# Fitting a helical minibinder to a Streptomyces cupin

The surface that the binder covers on this Streptomyces cupin has two main parts. One is a helix that displays a tryptophan among several arginines. The other, past a histidine on a neighboring strand, is a loop carrying alanine, proline, histidine and threonine. An 88-residue minibinder spans both with its third and fourth helices.

Target sequence: MSGAPVSETLIAWSQGKLAEIPAGVQWDVVQMERRRGWRTVTALRTAGATIGPVLHSESHIEVLVPLGSAADWDQDGATVLGPGEALLVPHPAVIAPHTQNARSWIVAPKGAVFTDGAALYEAYAAAGANMSMGGTR

Starting binder sequence: SSESEKLLEEIYKSPTYKKAVEEYKNAKTMDDVFDAFEANMEAGNFVRKEFEKKGLDKSPARKKVLDEFTKQLNELTELLVELLKANA

Backbone model:
């Protein structure tokens, strides 16, 4: 379940609109700047981690994680979206480079598969260290 | 249609399209791949917007150019995997 009323989500997508899904109800959302986000996803892949939904937008890469698994997140440059906030998402079939209102899935939602919040935290930390060591361009 | 083919030709001449193809062709490092990913997705969004503005969003021409970018994105992902193996 997306955490939003299913009918509202389907109606939005049928009208070619982004759907609003709430954060902090069914899952948490970790919002990252794009370059560190790409390195984070790459670090997850290198570690052989299970990777759940990953959204790309003009300003961020957002990763959906199990509810509560990002509760202790304290790293700079990322934001954990909390209760009362929402993520705007395209239909799951809108996979990069296809977009809907400049948003696309790098990893589309598929069932109940999520990125583990602790694994994401470690990957995000590693991505930051690599950018500091190698310099960012 | 003639309008959709004309739009496709304009897209092929655009800086946004050319940048995406050039970065894809020349990507060698992980940072090059990340830059190429971003350029690819910017071009995909640009193509979507241009066809939508003209009411041509269901055109075979739109599908053709987006399919090209999908293929390039997939090849960039394969390159990233190879770069990770070489540096593991």
């Amino acid at each position: 379940m997306s955490g939003a009323p299913v009918s509202e989500t389907l109606i939005a997508w049928s009208q070619g609109k982004l759907a609003e899904i709430p954060a902090g109800v069914q899952w948490d959302v970790v919002q990252m700047e794009r370059r560190r986000g790409w390195r984070t996803v790459t670090a997850l892949r290198t570690a052989g981690a299970t990777i759940g939904p990953v959204l790309h937008s003009e300003s961020h890469i957002e990763v959906l994680v199990p509810l509560g698994s990002a509760a202790d997140w304290d790293q700079d440059g990322a934001t954990v979206l909390g209760p009362g906030e929402a993520l705007l998402v395209p239909h799951p079939a809108v996979i990069a480079p296809h977009t809907q209102n400049a948003r696309s899935w790098i990893v589309a939602p598929k069932g109940a598969v999520f990125t583990d919040g602790a694994a994401l935290y470690e990957a995000y930390a590693a991505a930051g260290a690599n950018m500091s060591m190698g310099g960012t361009r | 249609s003639s309008e959709s083919e004309k739009l496709l030709e304009e897209i092929y001449k655009s800086p946004t399209y050319k940048k995406a193809v050039e970065e894809y062709k020349n990507a060698k490092t992980m940072d090059d791949v990340f830059d190429a990913f971003e350029a690819n997705m910017e071009a995909g969004n640009f193509v979507r917007k241009e066809f939508e503005k003209k009411g041509l969003d269901k055109s075979p021409a739109r599908k053709k150019v987006l399919d090209e970018f999908t293929k390039q994105l997939n090849e960039l992902t394969e390159l990233l995997v190879e770069l990770l193996k070489a540096n593991a």

On binder helix 3, Asp31, Asp35 and Glu38 pair with the target's arginines, while Phe34, Phe37 and Met41 gather around target Trp38. Binder helix 4 runs from the target loop at Pro97 and His98 to target Thr42.

All structures here are computed, and each effect on binding is a judgment drawn from a prediction model's rating of the interface, not a measurement. Every mutant is made from, and compared with, the working design, meaning the best binder so far. Mutations always refer to the binder.

## The arginine-rich helix and the proline loop

The first mutant combines F34Y and F69Q, and it is predicted to bind about as well as the start. On helix 3, Tyr34 keeps the phenylalanine's contacts with target Arg35, Trp38 and Arg39 and adds a hydrogen bond to Thr42. On helix 4, Gln69 still rests against target Pro97. Binder Asn45 and Arg48 lose their packing against target Thr99, so gains and losses may cancel. Neither mutation is kept.

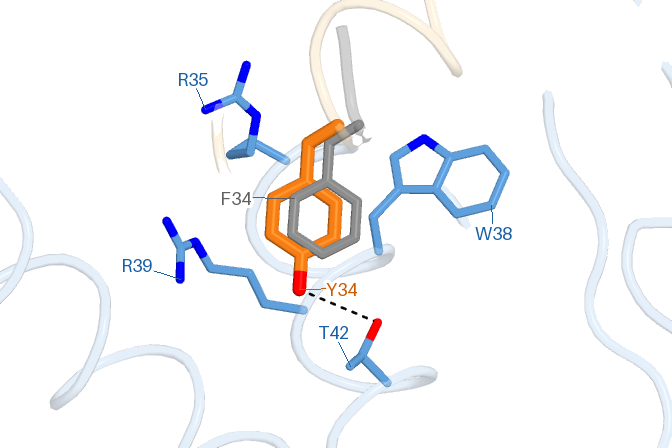
F34Y beside target Arg35, Trp38, Arg39 and Thr42, with the old side chain in gray, the new one in orange and target residues in blue. These views use one predicted model apiece and draw its polar contacts as dashes; the text goes by what most predictions agree on, which may be fewer bonds.

L66E, on helix 4, leaves predicted binding essentially unchanged. Like leucine, glutamate lies against target His98, and it also forms a hydrogen bond there, while binder Arg48 stops packing against target Thr99. An added hydrogen bond need not be a net gain, since polar groups give up water to form it. Leu66 stays.

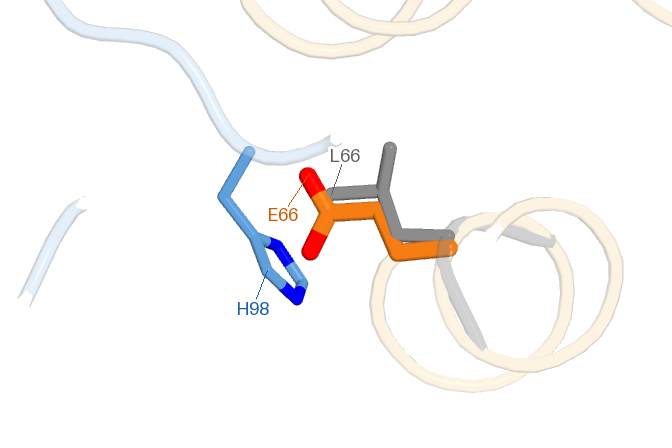
L66E beside target His98.

R62F, also on helix 4, is predicted to bind better. Neither arginine nor phenylalanine makes a lasting contact with the target here, so the effect appears indirect. Binder Leu66 now reaches target Pro97, while binder Arg48 loses its hold on target Thr99. The ring may alter how helix 4 settles against the loop, though the contacts do not establish this. R62F enters the working design.

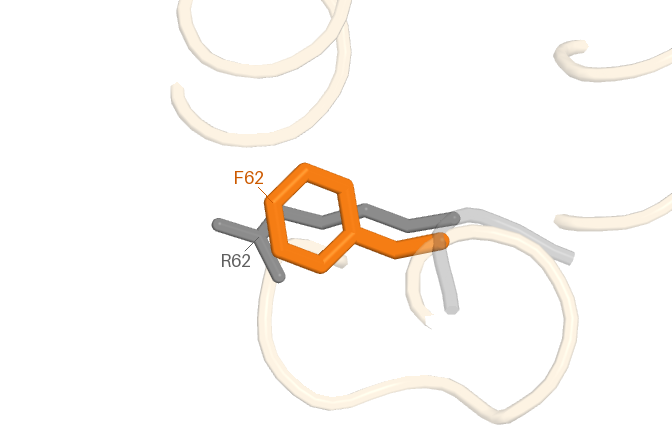
R62F, with no target residue near enough to be drawn.

D31I, on helix 3, is strongly disfavored by the calculation. Asp31 forms salt bridges with target Arg35 and Arg39, and with isoleucine in its place the model cannot position the binder reliably. A hydrocarbon side chain offers nothing to balance those positive charges, which is the probable cause. Asp31 is retained.

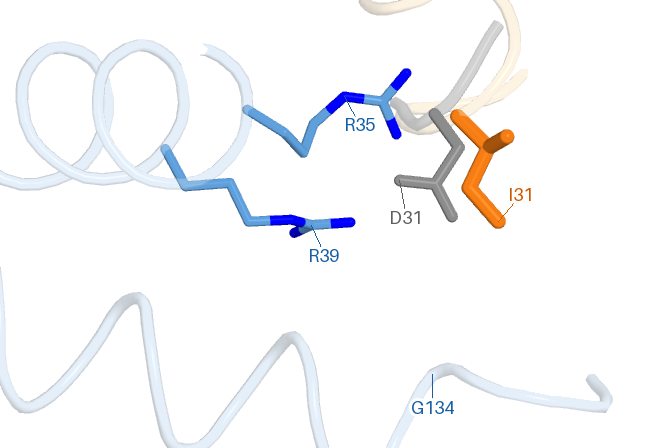
D31I laid onto the earlier design's pose, with target Arg35, Arg39 and Gly134.

The L66V mutant is less likely to bind, by the model. Leu66 touches both Pro97 and His98 of the target, whereas valine touches only His98. Valine is shorter and branches next to the backbone, so it probably lacks the reach of leucine or glutamate, and it also suits a helix less well. The mutation is set aside.

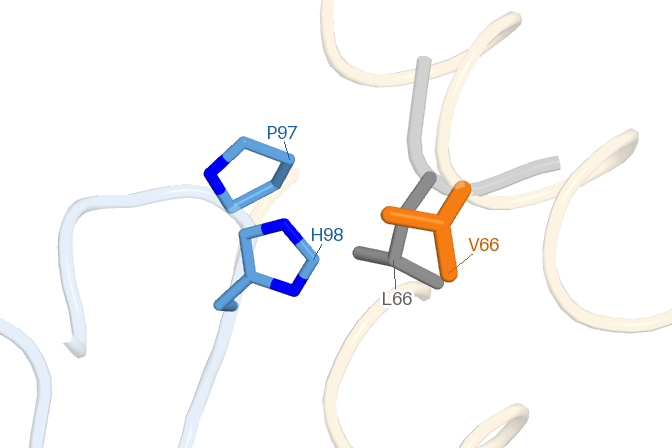
L66V beside target Pro97 and His98.

## Around the target's tryptophan

F37L, on helix 3, is predicted to strengthen binding greatly. Both side chains lie against target Trp38, and the differences appear elsewhere: binder Met41 gains contact with target Pro97, and binder Asp31 gives up its salt bridge to target Arg39. One reading is that the smaller residue lets the helix seat more comfortably over the tryptophan. F37L joins R62F in the working design.

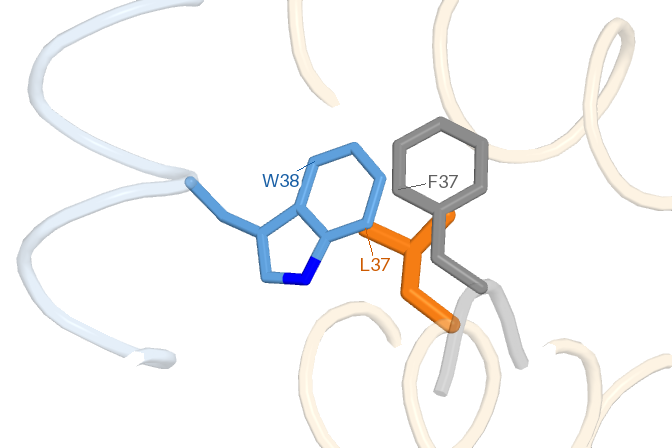
F37L beside target Trp38.

Trimming the same position further, with L37A, is expected neither to help nor to hurt. Alanine still touches target Trp38. Binder Glu38 gains packing against that ring, binder Asp31 recovers target Arg39, and binder Leu84 reaches target Ala43. That a methyl group serves about as well as leucine suggests that position 37 mainly needs to avoid excess bulk. The working design keeps Leu37.

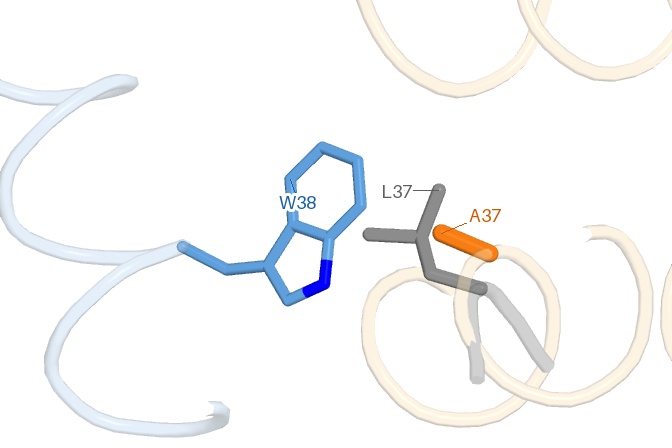
L37A beside target Trp38.

With E38Q, the binder is predicted to bind far worse. Glu38, on helix 3, makes a salt bridge to target Arg34 and hydrogen bonds to target Trp38 and His56; the glutamine mutant has no dependable placement on the target. Glutamine is nearly the same size, but it lacks the charge and swaps an acceptor oxygen for a donor group. The carboxylate itself therefore seems to matter, and Glu38 stays.

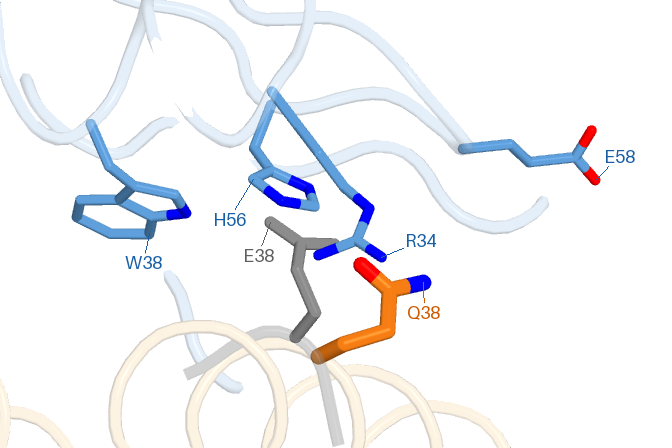
E38Q among target Arg34, Trp38, His56 and Glu58.

Together, F34P and E38R are expected to hurt binding. The binder shifts on the target. Pro34 only grazes target Ala93, where Phe34 covered Arg35, Trp38 and Arg39. Arg38 leaves the glutamate's partners for target His98 and a hydrogen bond to the Ala93 backbone, and binder Met41, Asn45 and Leu66 all lose loop contacts. Proline may distort helix 3, and arginine may be repelled by target Arg34, but their effects cannot be separated. Both are dropped.

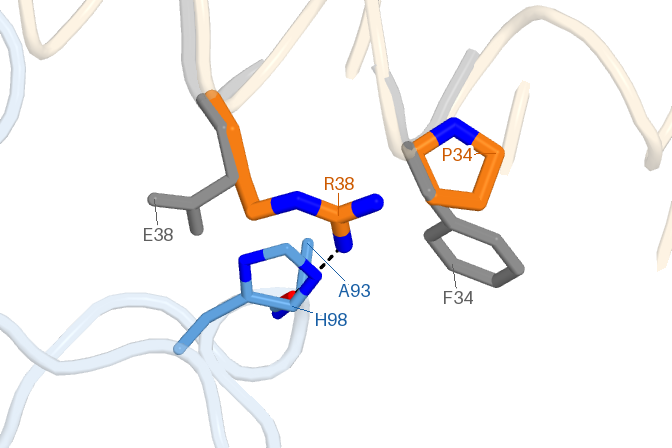
E38R and F34P with target Ala93 and His98, the old binder laid onto the new pose.

## Packing along the loop and at target Thr42

L66V, now made in the design that carries Leu37, is predicted to weaken binding sharply. Once again valine keeps target His98 and loses Pro97. The same local change carries a larger penalty than before, which suggests that the cost of a mutation depends on the rest of the binder. Leu66 remains.

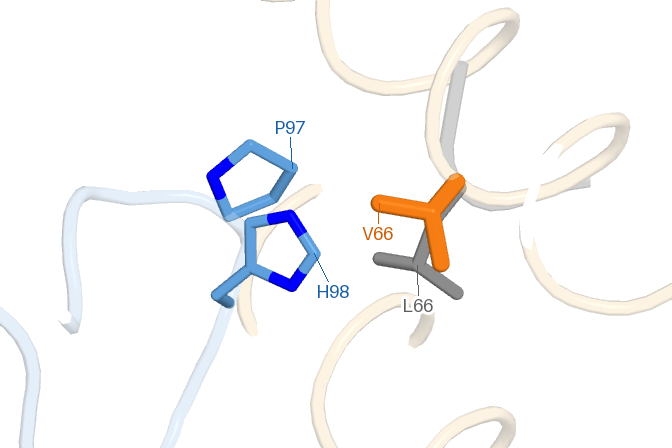
L66V with target Pro97 and His98.

The double mutant with L37F and L66M is disfavored by the calculation. Met66 preserves leucine's contacts with target Pro97 and His98, and Phe37 still meets target Trp38. Binder Met41 trades target Pro97 for Trp38, and binder Asp31 regains target Arg39. This largely reverses the contact changes seen with F37L, so the restored ring is the likelier cause, although methionine is not tested alone. Neither is carried forward.

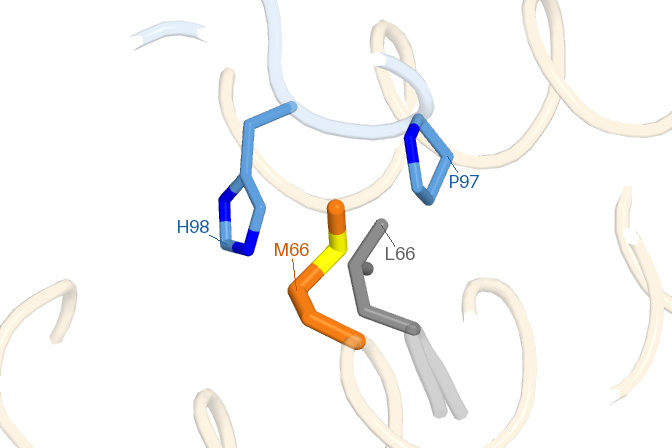
L66M beside target Pro97 and His98.

L80I, toward the end of helix 4, is predicted to bind worse. Both isomers sit against target Thr42, so the contacts do not explain the result. Isoleucine's branch near the backbone may fit this helical position less well. Leu80 is retained.

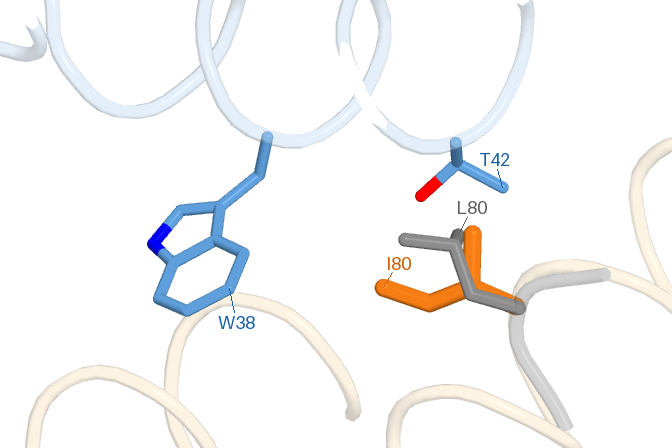
L80I beside target Trp38 and Thr42.

By the model, M41F makes binding less likely. From helix 3, Met41 spans target His56, Ala96 and Pro97, but phenylalanine holds only His56. Binder Asn45 gains a hydrogen bond to the backbone of target Ala102, apparently without making up the loss. A flexible chain can probably follow the surface between strand and loop better than a rigid ring. Met41 stays.

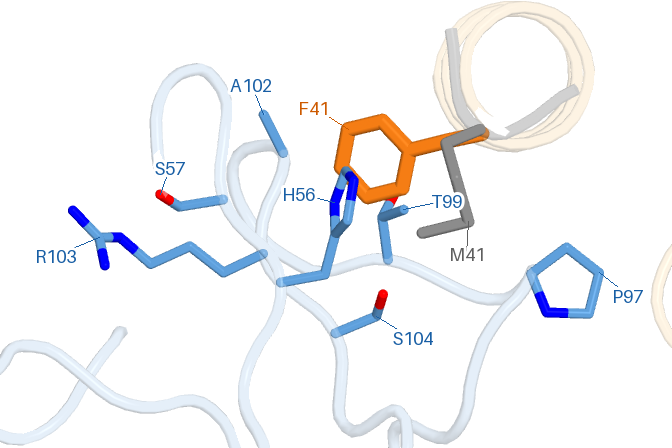
M41F among target His56, Ser57, Pro97, Thr99, Ala102, Arg103 and Ser104.

T70L, on helix 4, is expected to hurt binding badly. Leucine touches target Pro97 just as threonine does, but binder Met41 loses that proline, while binder Leu84 picks up target Ala43. The larger side chain may crowd the loop and tilt the binder, so that added hydrophobic surface comes at the expense of fit. The working design keeps Thr70.

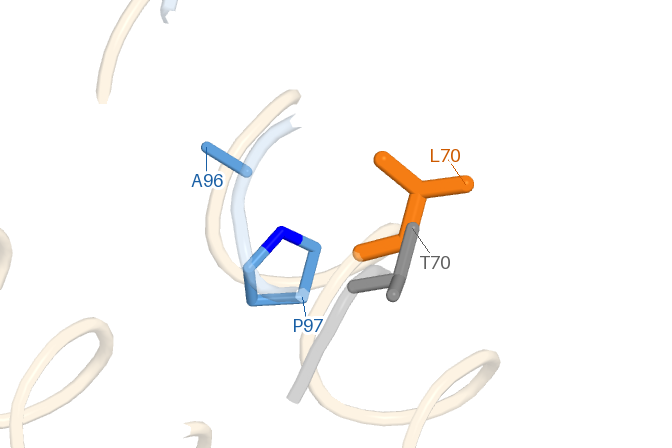
T70L beside target Ala96 and Pro97.

## Along the target helix and across to the loop

The mutant carrying F69L and L84F, both on helix 4, is more likely to bind, by the model. Phe69 only brushes target Pro97 in the working design, whereas Leu69 rests against it. Leu84 meets only target Thr42, whereas Phe84 covers Thr42, Ala43 and Thr46. Binder Asp31 also regains its salt bridge to target Arg39. Better packing at either site could account for the gain, and both mutations are kept.

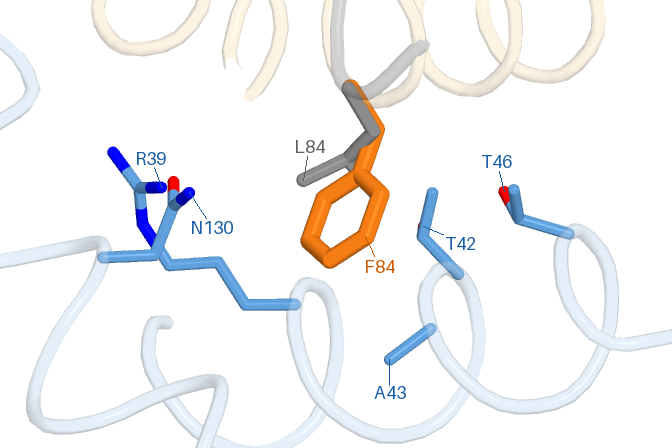
L84F with target Arg39, Thr42, Ala43, Thr46 and Asn130.

The combination of F34D and L66M is favored by the calculation. Asp34 gives up the ring's contact with target Trp38, stays against Arg35 and forms a salt bridge with Arg39, a natural match for this positive patch. Met66 keeps target Pro97 and His98. Binder Met41 and Leu80 now reach target Trp38 and binder Phe62 meets target His98, while binder Leu69 leaves target Pro97. The credit cannot be assigned to either mutation alone, and both enter the working design.

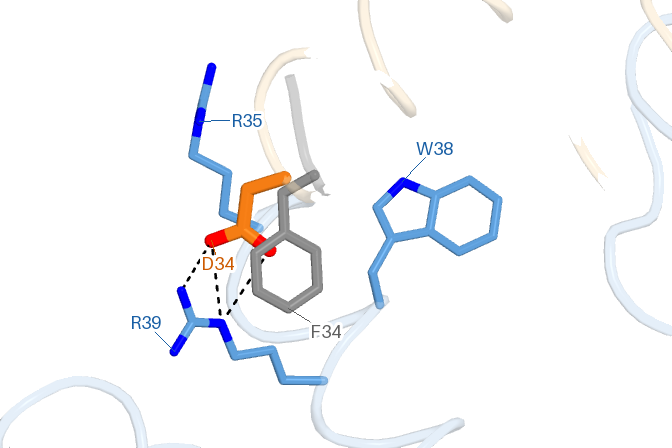
F34D beside target Arg35, Trp38 and Arg39.

## The whole interface

The best design of the series carries F34D, F37L, R62F, L66M, F69L and L84F. It is predicted to bind far better than the start, and the model is confident of its interface.

Final binder sequence: SSESEKLLEEIYKSPTYKKAVEEYKNAKTMDDVDDALEANMEAGNFVRKEFEKKGLDKSPAFKKVMDELTKQLNELTELLVELFKANA

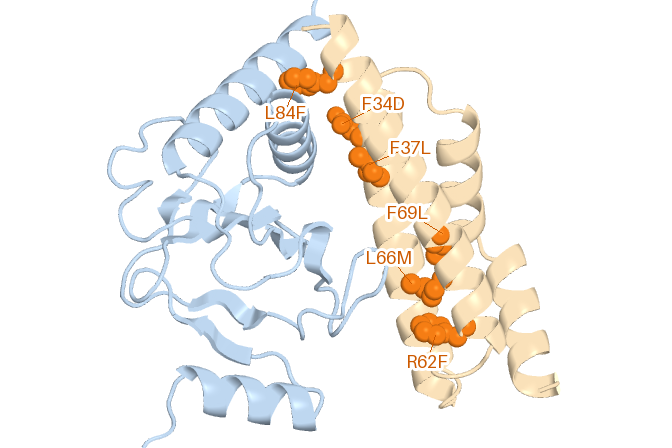
The final complex, with the target in pale blue, the binder in pale orange and the side chains that differ from the start as orange spheres.

Opposite the target's arginines, the predictions favor an acidic face on helix 3. Binder Glu38 ties together target Arg34, Trp38 and His56, while aspartates at binder positions 31, 34 and 35 pair with target Arg35 or Arg39. Beside target Trp38, position 37 does best with a modest nonpolar residue, leucine or alanine.

At the target loop, the predictions favor flexible methionine at binder position 41, compact threonine at 70, and a side chain with reach at 66, such as leucine or methionine. Phenylalanine is preferred to arginine at 62. Near target Thr42, they favor leucine at 80 and a broad ring at 84, the latter tested only together with Leu69.

The changes to avoid, by these calculations, are removing the negative charge at 31 or 38, placing a phenyl ring at 37 or 41, enlarging 70 to leucine, and branching next to the backbone at 66 or 80.